Engineer: What surface does this minibinder cover?

Analyst: It covers a patch on a Clostridium response regulator of the LytTR family, where helices, strands and loops present a mix of hydrophobic side chains, charged groups and exposed backbone. All the structures here are computed models, and the binding outcomes are predicted from them, not measured.

Engineer: The target sequence is: MKDERIYILNPDEISFFYSEKGKVFAQTHNLIYEIKEKLYKLEENLKGTSFVRISKSAIANVDKIKNLEILFNRNMCINFFDGKQEYISRRYMKKIREYLNIGGK

The starting binder, 68 residues long, is: SRKEMRQYRQLQRGVRKILREYADSGNPRIDALRKSFEEVDKNKDKMSTEELVTALTKIFFRLLALIP

Computed backbone of the complex, before any changes:
Amino acid sequence: MKDERIYILNPDEISFFYSEKGKVFAQTHNLIYEIKEKLYKLEENLKGTSFVRISKSAIANVDKIKNLEILFNRNMCINFFDGKQEYISRRYMKKIREYLNIGGK
Amino acid sequence: SRKEMRQYRQLQRGVRKILREYADSGNPRIDALRKSFEEVDKNKDKMSTEELVTALTKIFFRLLALIP
Repeated sequence: MKDERIYILNPDEISFFYSEKGKVFAQTHNLIYEIKEKLYKLEENLKGTSFVRISKSAIANVDKIKNLEILFNRNMCINFFDGKQEYISRRYMKKIREYLNIGGK
Repeated sequence: SRKEMRQYRQLQRGVRKILREYADSGNPRIDALRKSFEEVDKNKDKMSTEELVTALTKIFFRLLALIP
């Protein structure tokens, strides 16, 4: 299992962590590793690093972010340099809209 | 592109708004990001619009993670 080996993975290789069906995974450019740890614990351990929580189910590596994309349905996703995407929760989107859109007429 | 330039200006305004709201926070991580933003703004004529959007997107998300 790869979660006890997070210290073996170079953080620079990880684009984001996500939870799915009660399990936590680390996405790299080529491979997905299962992490035997909960997202809230990863968030605590990664405090002060390039990793930031973007939803209930995802932690993004800001250093791997290419841009923020606003979709036709008004959802937002983060595009990573490796071509992967992660969607932003409605709660986090509200905060983003407040800073980006309120004064932007 | 026009879309990238619009996004750059939106991000620039958003980052400035956060930095203004938290100017007196005493948070060294916010202070470091203020300096990073100032460096990007100082060097903007040497950067493509795509590079500016990327740099400000990174600063913006790091700031969002530090504020309530």

How do they fit together?

Analyst: The binder's third helix runs from target Lys66 and Phe81, past Val62 and Ile65, to the target helix bearing Tyr92, Lys95 and Tyr99. Its first helix meets target Leu68, Tyr99 and Leu100, and its tail reaches target Lys95.

Engineer: Take the binder mutant E50G+F61N. In the third helix, Glu50 forms a salt bridge with target Lys66, and Phe61 nestles among target Ile65, Leu68, Ile78, Ile88, Tyr92 and Ile96. What happens?

Analyst: It comes out behind in the prediction, so the starting design remains the running best. Gly50 holds no lasting contact, while Asn61 touches target Val62 and Ile65 and hydrogen-bonds to Tyr92. Binder Ile67 also stops resting against target Lys95. Losing the salt bridge and putting an amide in a hydrophobic pocket could both contribute.

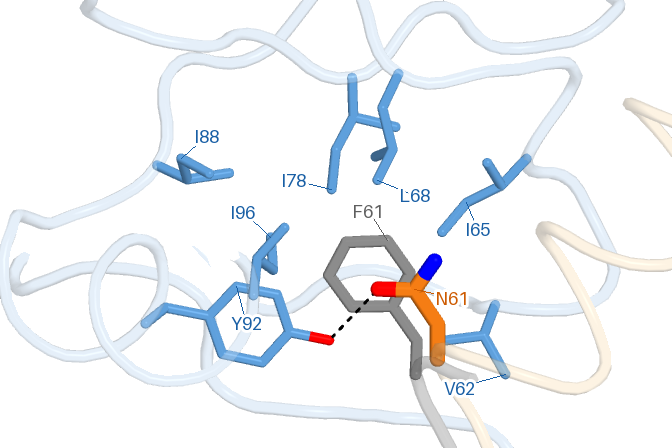
F61N is shown with the old side chain gray, the new one orange, and target Val62, Ile65, Leu68, Ile78, Ile88, Tyr92 and Ile96 blue. In every panel, a dashed line is a polar contact in that particular model; a bond that most other predictions lack is treated as absent in the text.

Engineer: What about K58Q? Lys58, in the same helix, lies against target Val62 and Asp63 and hydrogen-bonds to the Asp63 backbone.

Analyst: That is a better predicted binder and becomes the running best. Gln58 stays against target Val62 and hydrogen-bonds to the backbone of Val62 and Ile65. An amide can both donate and accept hydrogen bonds, which probably suits this stretch of main chain.

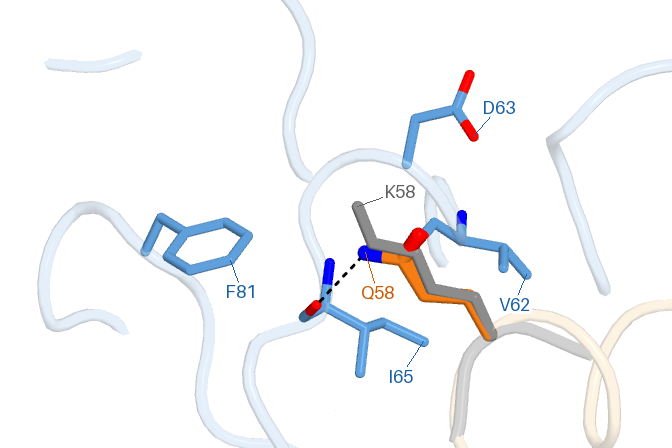
K58Q is shown beside target Val62, Asp63, Ile65 and Phe81.

Engineer: With Gln58 in place, binder Phe61 touches target Val62, Ile65, Ile78, Ile88 and Ile96. How does F61Y fare?

Analyst: It is predicted to be harmful and is dropped. Tyr61 keeps most of those neighbours, exchanging target Ile88 for Ile54. Its hydroxyl shows no hydrogen bond to the target, so the likely cost is burying a polar group among hydrocarbons.

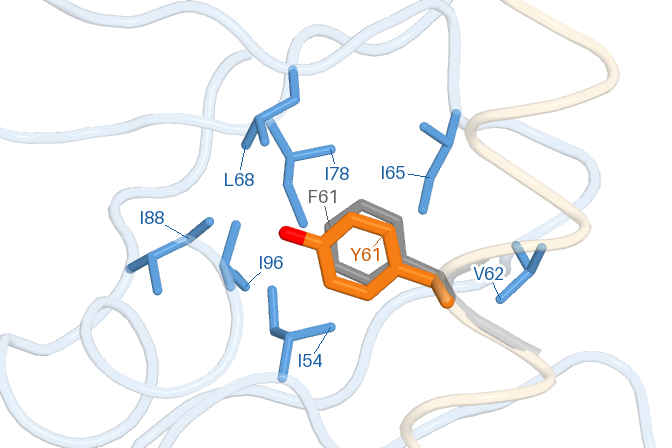
F61Y is shown among target Ile54, Val62, Ile65, Leu68, Ile78, Ile88 and Ile96.

Engineer: In the binder's first helix, Gln7 hydrogen-bonds to the backbone of target Leu68, and Leu11 rests on target Leu100. What does Q7R+L11R do?

Analyst: It falls far behind the running best in the prediction. Arg7 finds no stable partner, Arg11 only grazes target Leu100, and the binder shifts position. The original pair may anchor this helix in a way long, charged side chains cannot, though the effects can't be separated.

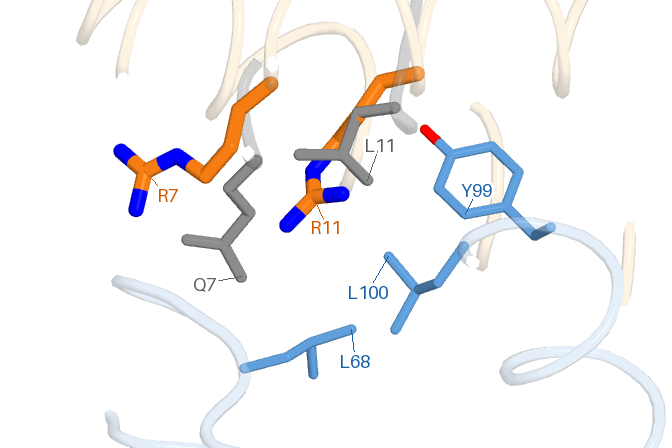
Q7R+L11R is shown near target Leu68, Tyr99 and Leu100.

Engineer: And T54V+L64Q, in the third helix? Thr54 touches target Lys66 and Phe81 and hydrogen-bonds to the Lys66 backbone. Leu64 lies against target Lys95 and Tyr99, its own backbone bonding to Lys95.

Analyst: This is a poorer predicted binder, so neither edit stays. Val54 keeps the packing but has no hydroxyl for the hydrogen bond. Gln64 holds target Lys95 but loses Tyr99, and binder Glu50 loses its salt bridge. Either edit could be responsible.

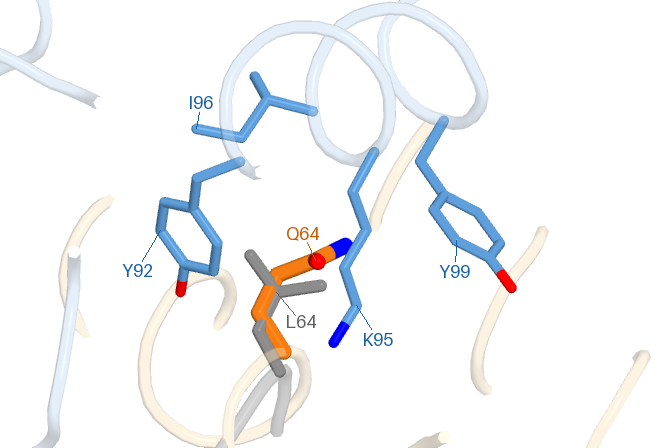
L64Q is shown with target Tyr92, Lys95, Ile96 and Tyr99.

Engineer: Consider R29H+P68E. Arg29, in the binder's second helix, just brushes target Gly48, and the backbone of the terminal Pro68 hydrogen-bonds to target Lys95.

Analyst: The pair is predicted to be harmless but no help, and the running best stands. His29 makes no persistent contact. Glu68 forms a salt bridge with target Lys95, while binder Leu64 and Ile67 lose their backbone bonds to it. The gain and losses may cancel.

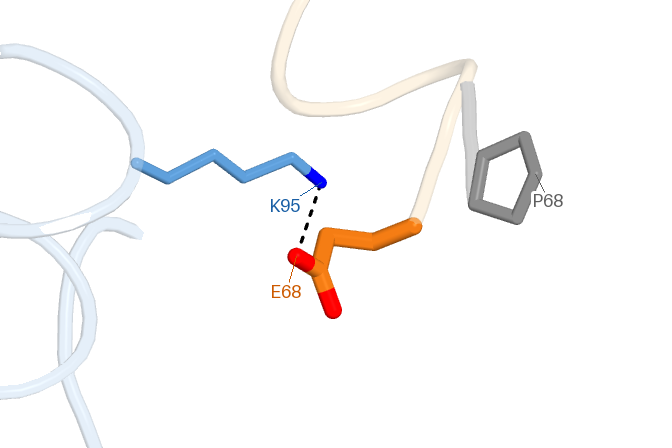
P68E is shown next to target Lys95.

Engineer: What of T54W alone, replacing the threonine that sits against target Phe81 and bonds to the Lys66 backbone?

Analyst: It is a far poorer predicted binder. Trp54 retains only target Phe81. Binder Glu50 loses its salt bridge, binder Thr57 leaves target Asn67, and binder Gln58 loses its bond to target Ile65. The bulky ring seems to pry its neighbours away, besides removing the hydroxyl.

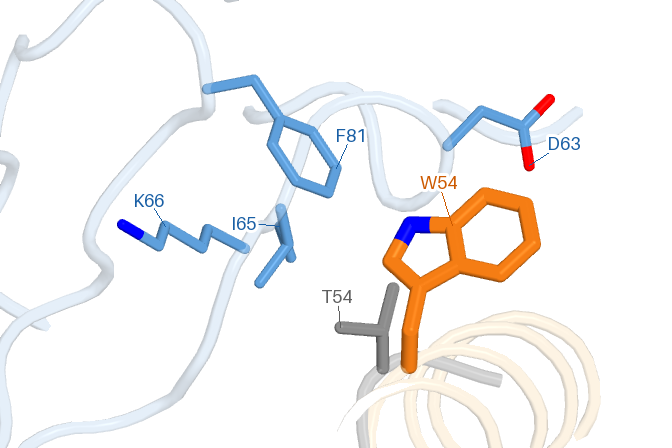
T54W is shown beside target Asp63, Ile65, Lys66 and Phe81.

Engineer: How about Y22R+I67K? Tyr22, in the first helix, skims target Tyr99. Ile67, in the tail, touches target Lys95 and Tyr99 and bonds to Lys95 through its backbone.

Analyst: It comes out about level in the prediction and isn't kept. Neither new residue engages the target steadily, and binder Leu64 loses its bond to target Lys95, while binder Glu21 gains packing against target Tyr99. That gain may compensate, or the isoleucine may contribute little.

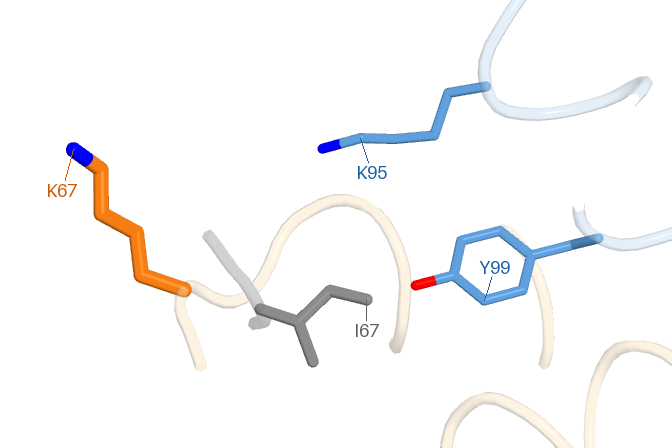
I67K is shown with target Lys95 and Tyr99.

Engineer: In Q10S+Q58V, the first helix's Gln10 hardly reaches target Leu100 and Ile102, while Gln58 bonds to the backbone of target Val62 and Ile65. What is the result?

Analyst: The mutant comes out far behind in the prediction. Ser10 gains a hydrogen bond to the backbone of target Leu100, and binder Thr57 picks up target Ile65, but Val58 makes only glancing contacts. Valine's side chain cannot hydrogen-bond, a plausible cause that this pair doesn't isolate.

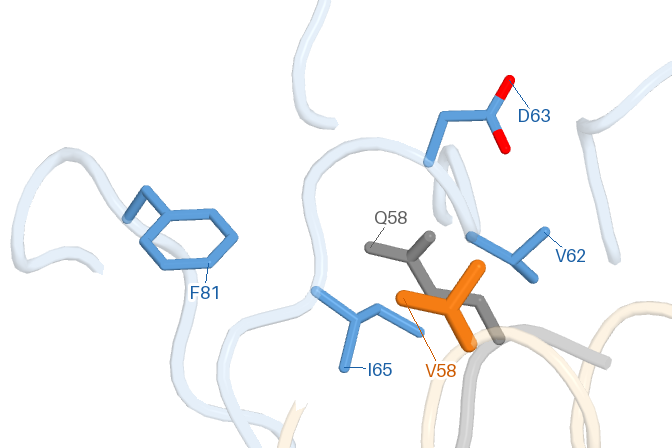
Q58V is shown near target Val62, Asp63, Ile65 and Phe81.

Engineer: And Q12R+F61I? Gln12, in the first helix, has no regular target partner, and Phe61 occupies the pocket of target Val62, Ile65, Ile78, Ile88 and Ile96.

Analyst: It comes out ahead in the prediction, and both edits join Gln58 in the running best. Arg12 also lacks a partner, and Ile61 touches just target Ile65 and Leu68. The contacts don't explain the gain. Isoleucine may fit more comfortably than a ring, but neither edit can take sole credit.

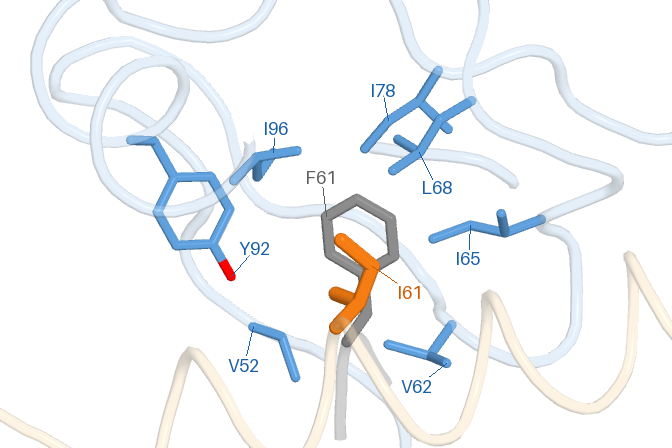
F61I is shown among target Val52, Val62, Ile65, Leu68, Ile78, Tyr92 and Ile96.

Engineer: Binder Thr57, in the third helix, leans on target Asn67. What does T57I do?

Analyst: It is predicted to be harmful, so threonine stays. Ile57 reaches target Leu68 as well as Asn67, but binder Ile61 loses Leu68. The isoleucines may be competing for the same space.

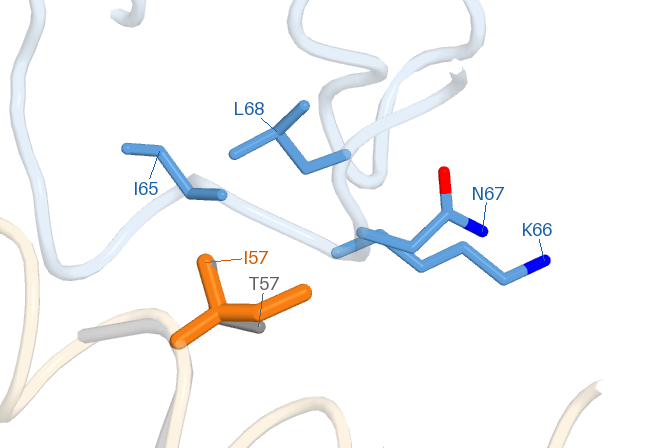
T57I is shown beside target Ile65, Lys66, Asn67 and Leu68.

Engineer: What about I67T? Ile67 still lies against target Lys95 and Tyr99, with its backbone bond to Lys95.

Analyst: That edit is predicted to be helpful and enters the running best. Thr67 gives up the packing, keeps the backbone bond and adds a side-chain hydrogen bond to target Lys95. The backbone of binder Pro68 gains a bond there too. A small hydroxyl side chain probably helps the tail gather around that lysine's charged tip.

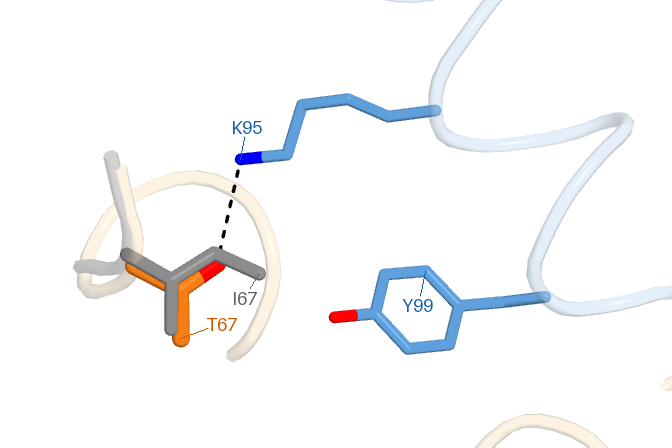
I67T is shown with target Lys95 and Tyr99.

Engineer: How does Q58R compare? Gln58 touches target Val62 and bonds to the backbone there and at Ile65.

Analyst: It is a poorer predicted binder, and glutamine stays. Arg58 lies against target Val62, Asp63 and Ile65 and bonds to the backbone of each, so contacts alone don't account for this. Confining a long, charged side chain may cost more than it returns, which would also fit lysine's showing.

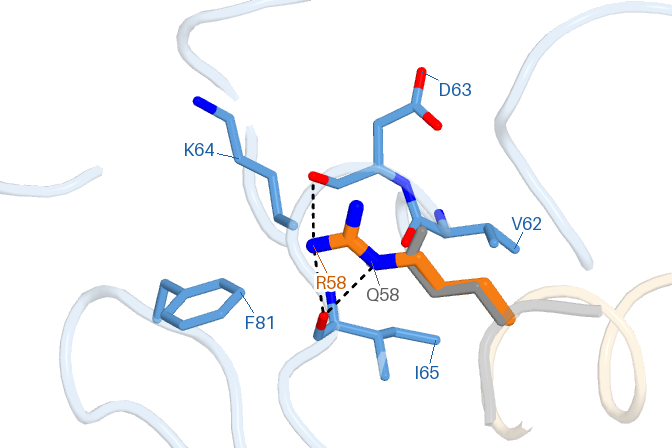
Q58R is shown near target Val62, Asp63, Lys64, Ile65 and Phe81.

Engineer: Take S36A+I61V. Ser36, in the second helix, has no consistent target contact, and Ile61 touches target Ile65 and Leu68.

Analyst: The prediction puts it behind the running best. Ala36 likewise has no partner, and Val61 keeps target Ile65 but loses Leu68. Valine is probably too short, although an effect of S36A can't be excluded.

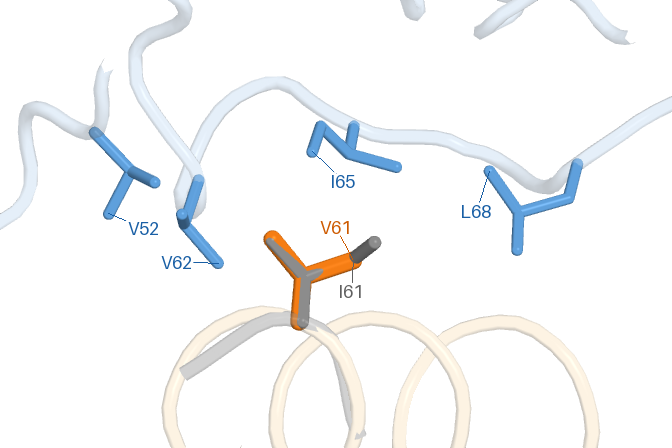
I61V is shown among target Val52, Val62, Ile65 and Leu68.

Engineer: What happens with E21W+Q58Y? Glu21, in the first helix, touches and hydrogen-bonds to target Tyr99, and Gln58 holds the backbone of target Val62 and Ile65.

Analyst: It is a far poorer predicted binder. The model gives no reliable placement, so new contacts can't be described. Large aromatic rings may not fit where these polar side chains sat, but the blame can't be divided.

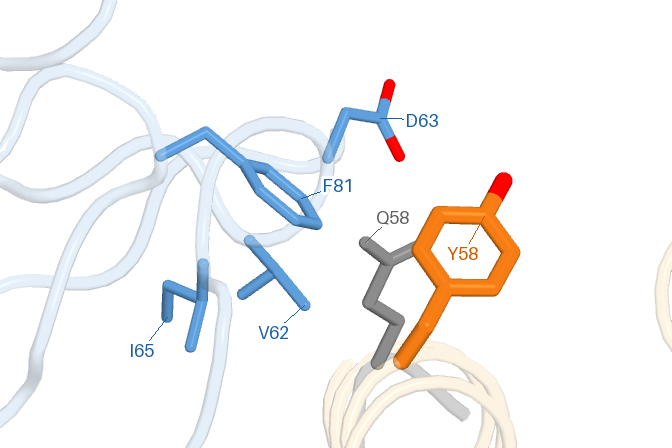
Q58Y is shown with target Val62, Asp63, Ile65 and Phe81.

Engineer: And E21K+L64F? Glu21 has that bond to target Tyr99. Leu64 now sits among target Tyr92, Lys95, Ile96 and Tyr99, its backbone bonded to Lys95.

Analyst: Together they are predicted to be very harmful. Lys21 scarcely meets target Tyr99, and Phe64 keeps its neighbours but loses the backbone bond. Binder Lys17 gains a bond to the backbone of target Glu98, and binder Phe60 reaches target Leu68. The lost hydrogen bonds, or crowding by the ring, may outweigh those gains.

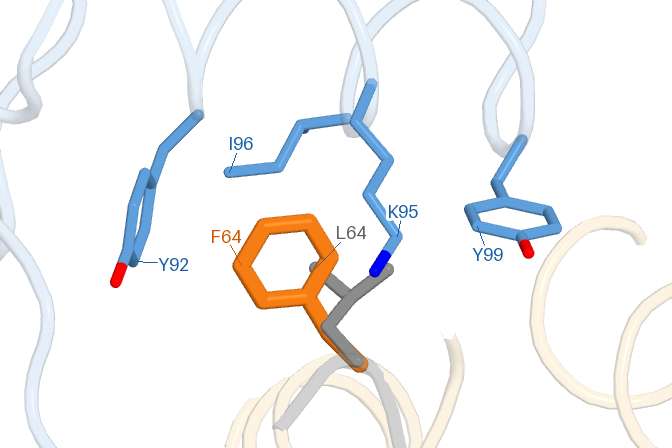
L64F is shown beside target Tyr92, Lys95, Ile96 and Tyr99.

Engineer: What does Q58V do by itself, at the glutamine bonded to the backbone of target Val62 and Ile65?

Analyst: It comes out far behind in the prediction. Val58 touches target Val62 without hydrogen bonding. Binder Ile61 loses target Ile65, and binder Arg62 loses both target Ser50 and its salt bridge with Asp63. This suggests the glutamine helps seat the surrounding helix.

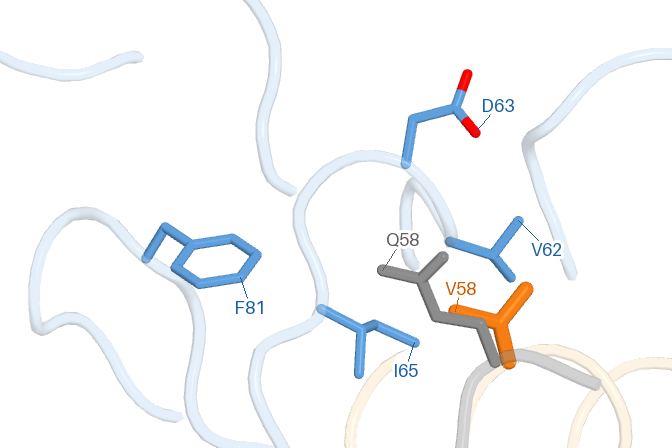
Q58V is shown beside target Val62, Asp63, Ile65 and Phe81.

Engineer: Which design is best overall?

Analyst: The one carrying Q12R+K58Q+F61I+I67T. It is a far better predicted binder than the start, with a confidently modelled interface.

Its sequence is: SRKEMRQYRQLRRGVRKILREYADSGNPRIDALRKSFEEVDKNKDKMSTEELVTALTQIFIRLLALTP

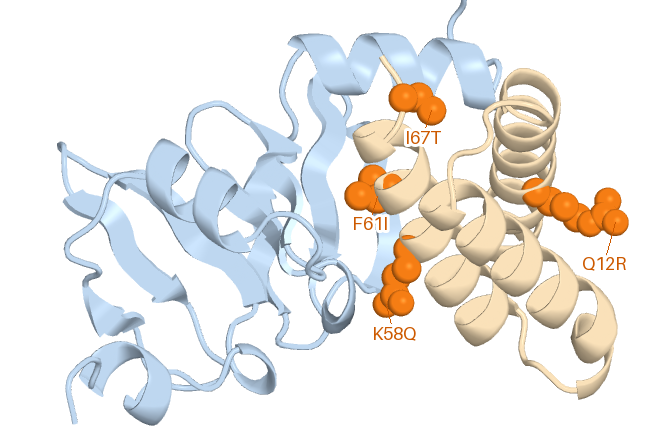
The final complex is shown with the target pale blue, the binder pale orange and the side chains that differ from the start as orange spheres.

Engineer: So what does this target want from a binder?

Analyst: The predictions favor a helix that combines hydrogen bonds to target backbone with moderately sized hydrophobic side chains. On the binder, that means Gln58 for the backbone of target Val62 and Ile65, and Thr54 for that of target Lys66. Ile61, which arrived together with Arg12, suits target Ile65 and Leu68, with binder Thr57 leaving it room. Binder Phe60 and Leu64 cover the patch around target Ile96 and Tyr99, and a small polar Thr67 in the tail engages target Lys95.

Around that core, the favored design keeps binder Gln7, Leu11 and Glu21 against target Leu68, Leu100 and Tyr99 respectively, plus salt bridges from binder Glu50 and Arg62 to target Lys66 and Asp63. Those positions were changed only in pairs or left alone, so their individual weight is uncertain.

The predictions disfavor valine or a positive charge at binder position 58, tryptophan at 54, isoleucine at 57 and tyrosine at 61. Paired edits also caution against asparagine or valine at 61, arginines at 7 and 11, and replacing Glu21 or Leu64. They give no reason to chase extra contacts, especially where a new one displaces a neighbour's.